The binder covers a stretch of strands and adjoining loops on a type 1 fimbrial protein from Morganellaceae. This surface offers a strand edge for backbone pairing, a hydrophobic pocket beside it, and a loop tyrosine surrounded by charged residues. Every structure and binding outcome here is a computer prediction, not a measurement.

Target sequence: MKDFTIKLIDCPVDTTVAVRFGGTRDASDRDILAIDQVSGGATNVGIALFEKDAVSQIKLYDDSQDVQITGTEINLDYVARYKATDAATPGPANGSAVYSIQYK

Starting minibinder, 82 residues: SSESEEFLKRLLEELKKKAKSGEHIRLSTRKISDDDDPKKRRFRVTIKVGNETFEFEITEDELEFLFNELAPFGPVKKLDFN

Backbone model:
């Protein structure tokens, strides 16, 4: 489990925001990220993204929960967890996501 | 499909050319059709660069392709997990 934060600065007044996460999807679970495919890497595991509560899953290409911006800066807090898609094997399990901010 | 993929590749060539000339690329995406079947999900995309605006509808697979291709150019940001 890994906490991470997206910091927004110079935000418009009265803005509601959400994050759309994307990236290369796991072959078995299209809602989670694939890990980097390297020699000797872990198998049958991907990276699932969650809201700050670490329970509410954010599916890839869905919006995260809306957040109302009340100042010029805001931190958006999320959680990443490894998720086994079958009997996982050990090894390197690095990965990445891409994201776009949705201003509503 | 092959025609939709070809359109995106040609658009991306134009966008990269404009980005190299100093123009800023802005991206907006909106889900317009949700479904339990990923193949049925649709997104409306708006891309603004210079004085031009491009709007089109794509599948989720095409959105994934678009995000990956635009990440180096600024409108999409990257996060690493180690």
């Amino acid at each position: 489990m890994k906490d991470f934060t997206i910091k927004l600065i110079d935000c418009p007044v009265d803005t509601t925001v959400a994050v759309r996460f994307g990236g290369t999807r796991d072959a078995s679970d299209r809602d989670i990220l694939a890990i980097d495919q390297v020699s000797g890497g872990a198998t049958n595991v991907g990276i699932a993204l969650f809201e700050k509560d670490a329970v509410s899953q954010i599916k890839l290409y869905d919006d995260s929960q809306d957040v109302q911006i009340t100042g010029t800066e805001i931190n958006l807090d999320y959680v990443a967890r490894y998720k086994a898609t079958d009997a996982a094997t050990p090894g390197p399990a690095n990965g990445s996501a891409v994201y776009s901010i949705q201003y509503k | 499909s092959s025609e939709s993929e070809e359109f995106l590749k040609r658009l991306l060539e134009e966008l990269k050319k404009k980005a190299k000339s100093g123009e800023h690329i802005r991206l907006s995406t909106r889900k317009i059709s949700d479904d339990d079947d990923p193949k049925k999900r649709r997104f409306r995309v708006t891309i603004k660069v210079g004085n031009e605006t491009f709007e089109f509808e794509i599948t989720e697979d095409e959105l994934e392709f678009l995000f990956n291709e635009l990440a180096p150019f600024g409108p999409v940001k990257k996060l690493d997990f180690n």

Strand 4 of the binder pairs with the target through backbone hydrogen bonds, from K77, L79 and F81 to target Y99, A97 and G95. Helix 2 lies across target Y61 and brings acidic side chains to target R25 and R30, while strand 1 adds polar contacts. Target residues are always labelled as such, and all others belong to the binder. Each mutant is made from the current lead and compared with it, beginning with the starting design.

## Mutant 1

P38->V with K78->A leaves predicted affinity about level, and neither is kept. Valine in the loop rests against target R30 as proline did. On strand 4, alanine only grazes target V98, where lysine packed, which suggests that the long side chain contributes little here.

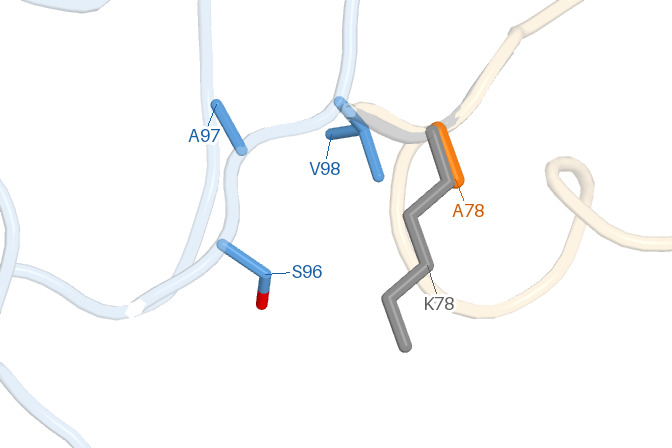
K78->A near target S96, A97 and V98, with the old side chain in gray, the new one in orange and target residues in blue. Throughout, dashed lines are the polar contacts of just the one model drawn; some don't hold up in repeat predictions, and the text doesn't count them.

## Mutant 2

L63->W, on helix 2, comes out far behind in the prediction. Leucine sits against target Y61, and the much larger tryptophan may not fit there. The mutant has no reliable placement on the target, so its contacts cannot be read.

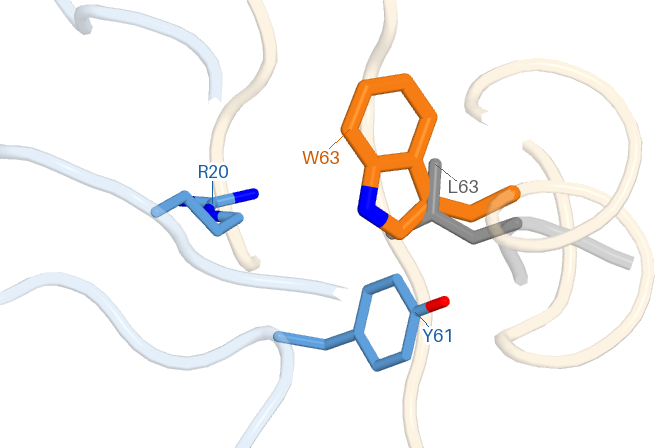
L63->W with target R20 and Y61.

## Mutant 3

With P38->A, L63->I and V76->P, predicted affinity falls sharply. The original residues touch target R30, Y61 and V98 respectively, but the new complex is too uncertain to interpret. Proline could distort the loop entering strand 4, or branched isoleucine could suit the helix poorly.

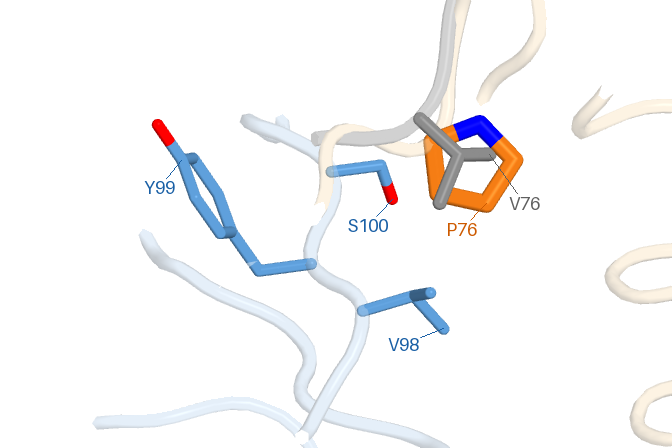
V76->P beside target V98, Y99 and S100.

## Mutant 4

E64->Y and F81->K put the design behind in the prediction, with no dependable binding geometry. E64 had formed a salt bridge with target R25, and F81 had filled the pocket lined by target F4, L33, I47 and L49. Losing a charge pair and burying a lysine are both plausible costs.

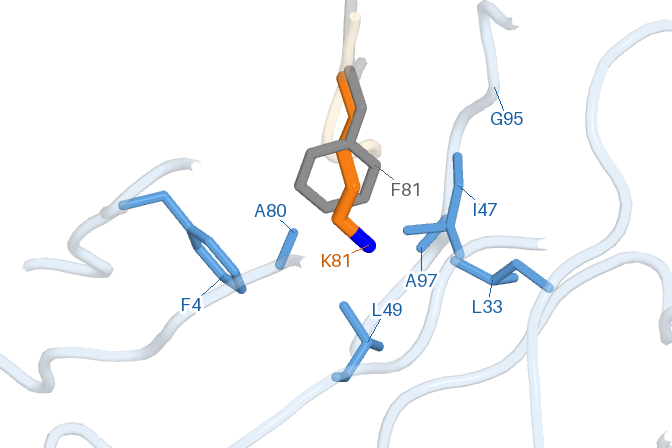
F81->K among target F4, L33, I47, L49 and A80.

## Mutant 5

Predicted affinity drops steeply for F43->I with K77->E. In the current lead, F43 on strand 2 meets target Y61, and K77 lies along target Y99. The mutant finds no convincing position, so the lost ring and the reversed charge both remain suspects.

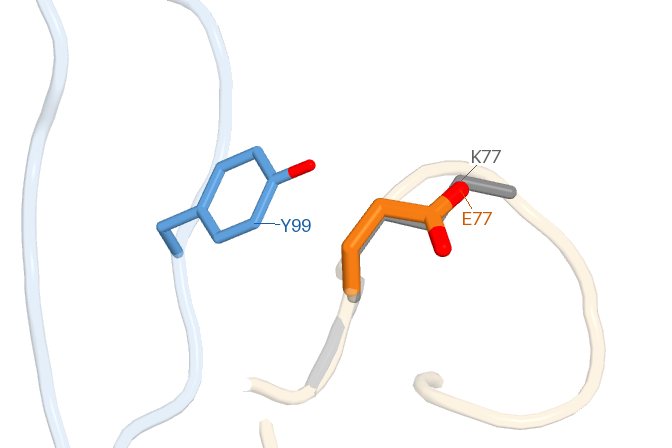
K77->E next to target Y99.

## Mutant 6

L27->M with F67->Y comes out behind in the prediction. Methionine on strand 1 only brushes the target, much as leucine did. On helix 2, tyrosine keeps the ring's contacts with target R20, Y61, V98 and S100 and adds a hydrogen bond to that serine. These contacts do not explain the decline.

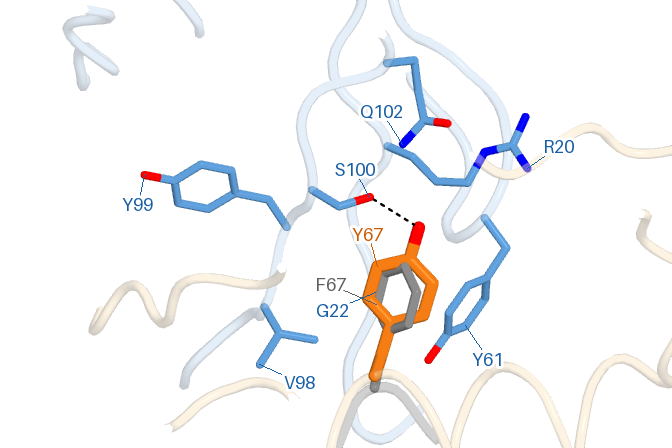
F67->Y surrounded by target R20, Y61, V98 and S100.

## Mutant 7

F43->W and E60->Y together lower predicted affinity. Their larger side chains gain hydrogen bonds to the backbone of target Y61 and R30, respectively. However, target R25 loses its salt bridges to both position 60 and E64 on helix 2, which may outweigh the gains.

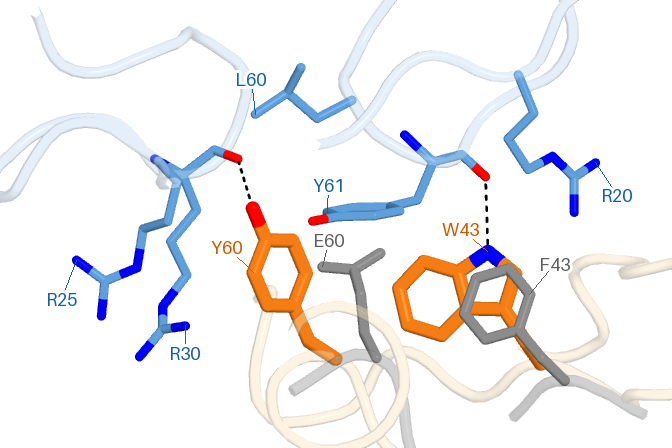
E60->Y and F43->W with target R25, R30 and Y61.

## Mutant 8

E64->D with K78->I roughly ties the current lead in the prediction and is not kept. Aspartate preserves the salt bridge to target R25 and adds a hydrogen bond to target Y61, so a shorter acid seems acceptable. Isoleucine, like alanine earlier, loosens the contact with target V98.

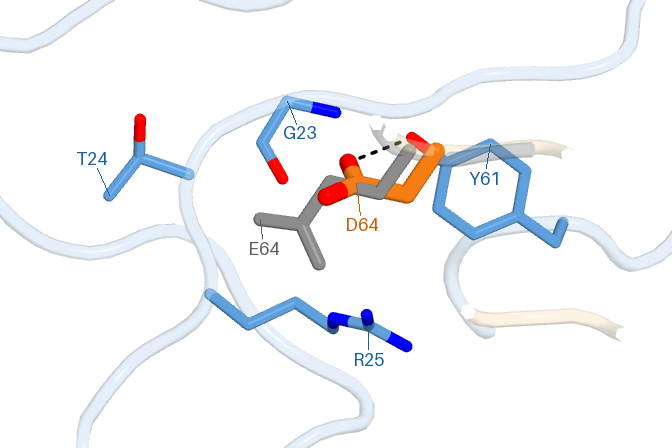
E64->D near target T24, R25 and Y61.

## Mutant 9

The combination of T29->E, F67->Y and K77->N lands far behind in the prediction. T29 on strand 1 had hydrogen-bonded to target R20 and Q102, while F67 and K77 had packed around target V98 and Y99. Without a trustworthy model of the new complex, no single mutation can be blamed.

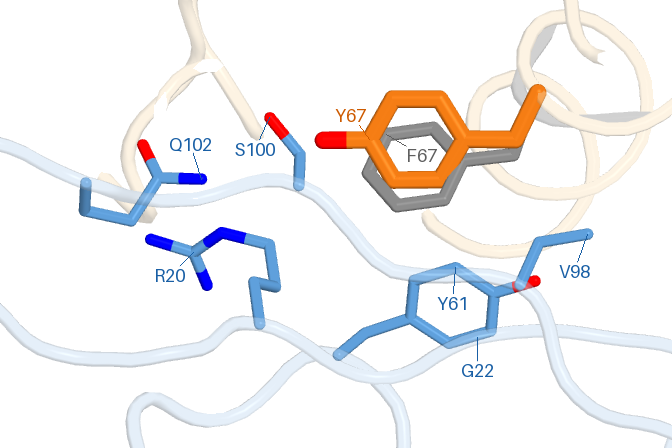
F67->Y, overlaid on the current lead's pose, with target R20, Y61, V98 and S100.

## Mutant 10

With E60->L and D80->W, predicted affinity rises, and both are carried into the current lead. Leucine gives up the salt bridge to target R25 but still packs against that arginine and target Y61, whose carbon-rich surfaces may suit a nonpolar neighbour. W80 on strand 4 makes only light contact, as aspartate did.

Elsewhere, E64 now packs against target R25, R41 pairs with target D31, and N68 hydrogen-bonds to target T24. The gain could come from either mutation or both.

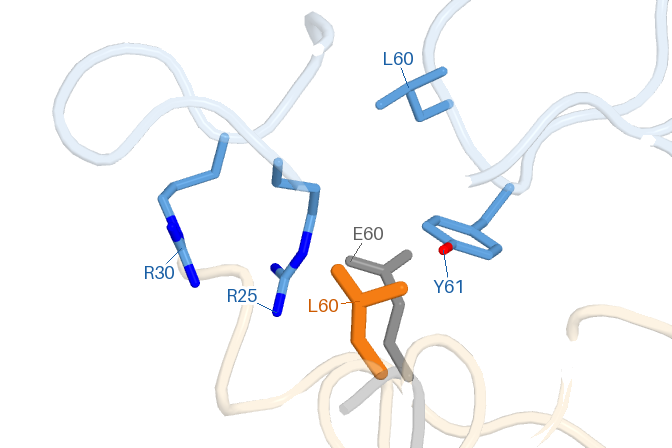
E60->L beside target R25, R30 and Y61.

## Mutant 11

E64->F with A71->M, both on helix 2, causes a large fall in predicted affinity, and the binder's placement becomes uncertain. A71 had hardly reached target V98, whereas E64 had engaged both the charge and the backbone of target R25. Phenylalanine can make neither polar interaction, a likely cost, though methionine may also contribute.

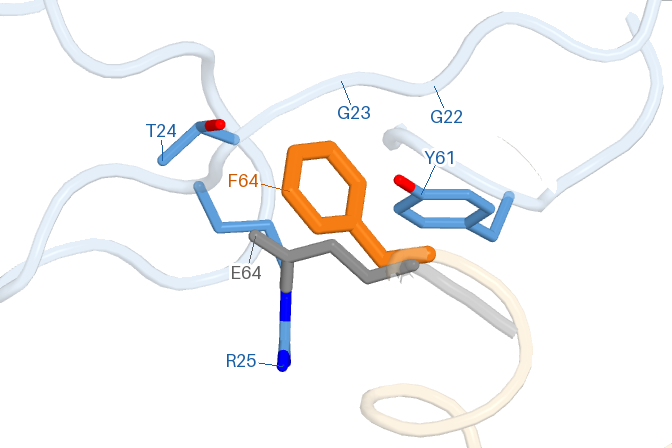
E64->F, overlaid on the current lead's pose, with target G23, T24, R25 and Y61.

## Mutant 12

F43->V and K78->V leave the design far behind in the prediction, without a reliable complex. The old side chains contacted target Y61 and V98. Since position 78 has tolerated other replacements, suspicion falls more on removing the ring at 43.

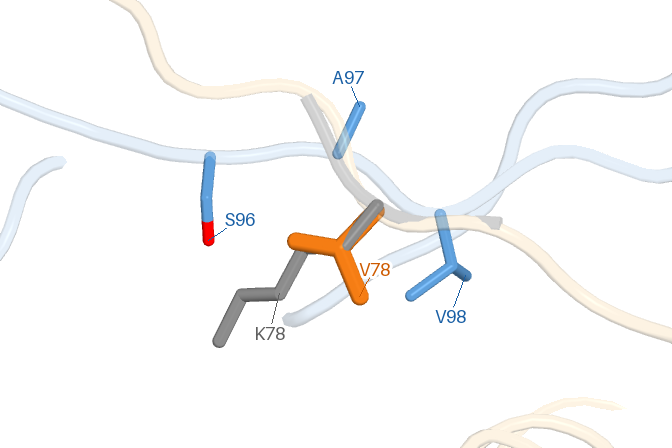
K78->V near target S96, A97 and V98.

## Mutant 13

Predicted affinity falls a long way with L60->Q and F67->Y. Glutamine keeps leucine's contact with target Y61 but lets go of target R25, and Y67 again hydrogen-bonds to target S100. E64 also loosens its hold on target R25, and N68 loses target T24, suggesting that helix 2 sits less snugly against this loop.

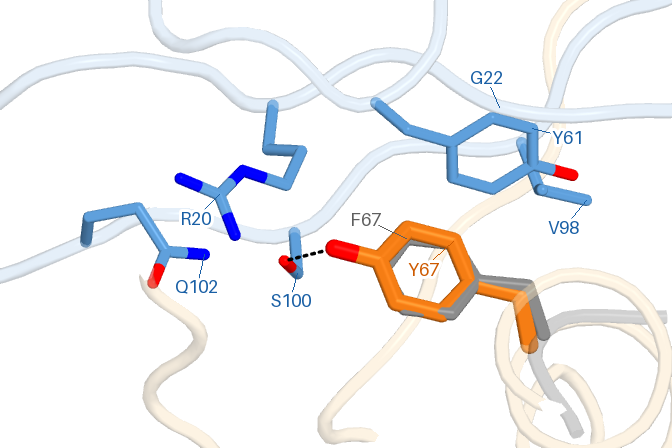
F67->Y with target R20, Y61, V98 and S100.

## Mutant 14

K77->N alone comes out behind in the prediction. Asparagine keeps the pairing and packing with target Y99 and even adds a hydrogen bond. Farther away, strand 1 contacts rearrange, and the salt bridges from K31 to target D62 and from R41 to target D31 disappear. The cost may therefore lie in a wider shift of the binder.

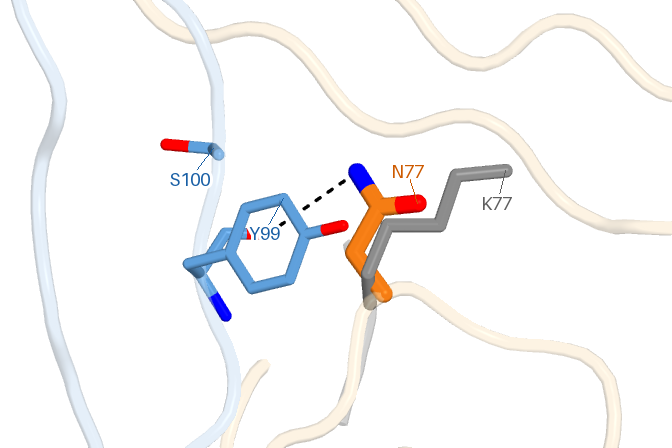
K77->N beside target Y99 and S100.

## Mutant 15

S28->R, on strand 1, comes out ahead in the prediction and joins the current lead. Serine just reaches target Q102, and arginine skims both that residue and target Y103. The gain belongs to this one mutation, although such faint contacts do not explain it.

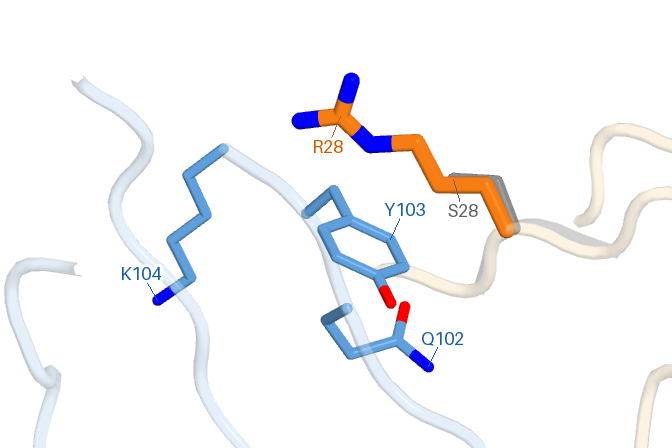
S28->R near target Q102, Y103 and K104.

## Mutant 16

K31->R, F67->Y and L79->I raise predicted affinity, and all three are carried forward. R31 on strand 1 retains the salt bridge to target D62. I79 keeps leucine's backbone pairing and its packing on target F4 and Y99, and now also presses against target A97. Isoleucine's branched shape generally suits a strand.

Y67 keeps the ring's contacts, this time without a hydrogen bond to target S100. D36 gains a salt bridge to target K59 and W80 settles on target S96, while T29 and P75 give up some hydrogen bonding. Tyrosine appeared in earlier losing mutants, so it may simply be tolerated here.

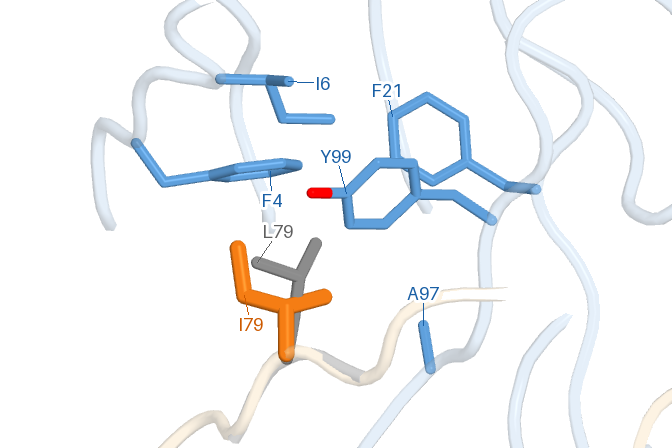
L79->I among target F4, A97 and Y99.

## Mutant 17

For R28->L with E64->Q, predicted affinity falls heavily. Leucine loses arginine's light touch on target Q102 and Y103. Glutamine reduces the salt bridge with target R25 to a hydrogen bond, and the contacts of helix 2 with target T24 go too. This fits a need for negative charge at 64, but the mutant also removes the helpful R28.

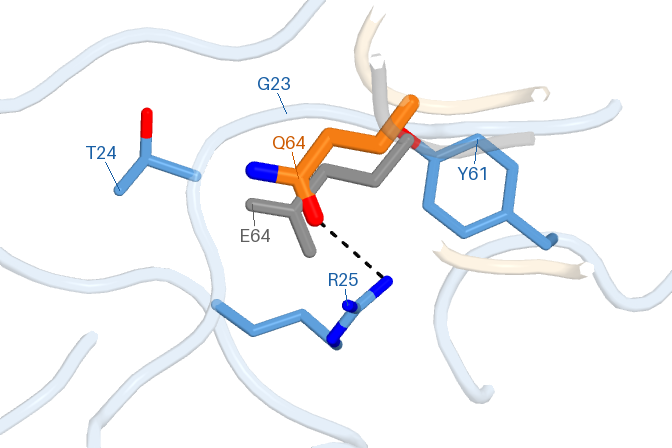
E64->Q with target T24, R25 and Y61.

## Mutant 18

T29->E, P38->V and K78->A finish far behind in the prediction. Glutamate gains a salt bridge to target R20 but loses threonine's bond to target Q102. V38 still meets target R30, while A78 loses target S96. The contacts of D36 with target K59 and F43 with target Y61 also vanish. The mutations at 38 and 78 were neutral together in the starting design, which points tentatively to T29->E.

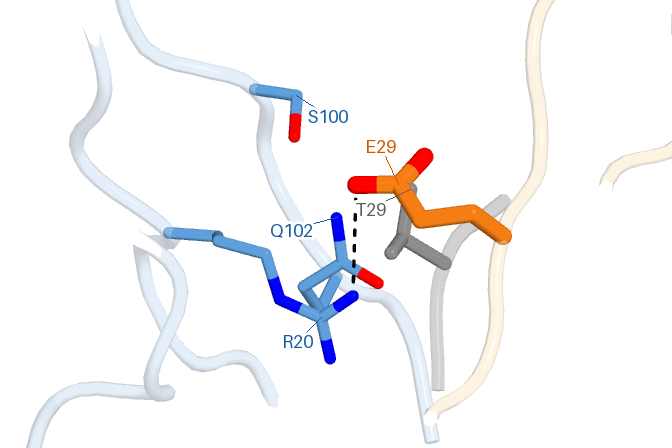
T29->E near target R20, S100 and Q102.

## Mutant 19

L60->Q, N68->S and K77->N bring a steep fall in predicted affinity. Glutamine again loses target R25, and the shorter serine on helix 2 no longer bonds to target T24. N77 preserves the contacts with target Y99. E64 also stops packing against target T24 and R25, so a looser fit to that loop probably contributes.

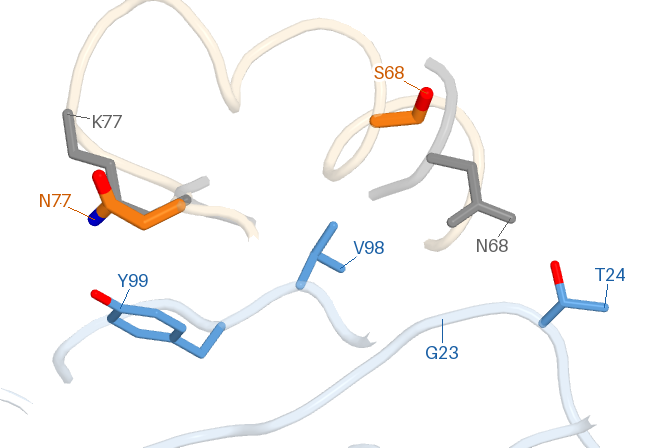
K77->N and N68->S with target G23, T24, V98 and Y99.

## The best design

Mutant 16 is the overall best, far ahead of the starting design in the prediction. It carries S28->R, K31->R, E60->L, F67->Y, L79->I and D80->W, and its interface is modelled with confidence.

Final sequence: SSESEEFLKRLLEELKKKAKSGEHIRLRTRRISDDDDPKKRRFRVTIKVGNETFEFEITLDELEFLYNELAPFGPVKKIWFN

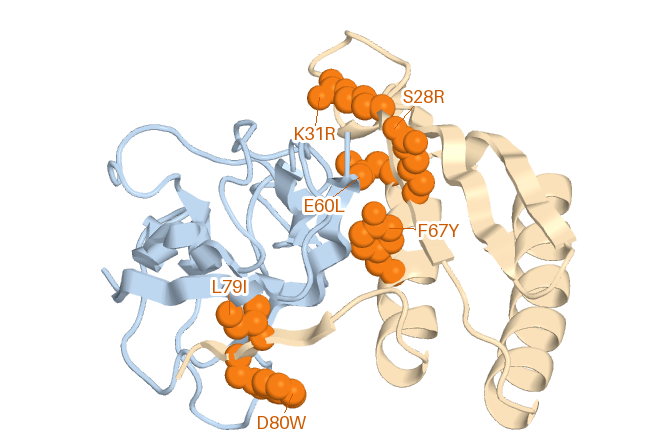
The final complex, with the target in pale blue, the binder in pale orange and side chains that differ from the start as orange spheres.

## What this target wants

The predictions favor a binder strand paired with target G95, A97 and Y99. Along it they favor lysine at 77, an aliphatic residue at 79 and phenylalanine at 81 in the hydrophobic pocket. Position 78 appears more forgiving, and tryptophan at 80 lies on target S96.

Around target R25 and Y61, the favored arrangement is leucine at 60 and 63, phenylalanine at 43, an acid at 64 and an aromatic ring at 67. D61 supplies further charge pairing, and N68 reaches target T24. On strand 1, the predictions prefer arginine at 28 and threonine at 29, with a positive residue at 31 facing target D62.

The clearest things to avoid are tryptophan at 63 and asparagine at 77, each tested alone. Combined mutations also argue against a neutral residue at 64, a smaller aliphatic one at 43, glutamine at 60, glutamate at 29, proline at 76 and lysine at 81. A new hydrogen bond or salt bridge often accompanies lower predicted affinity, so judge each mutation by what happens across the whole interface.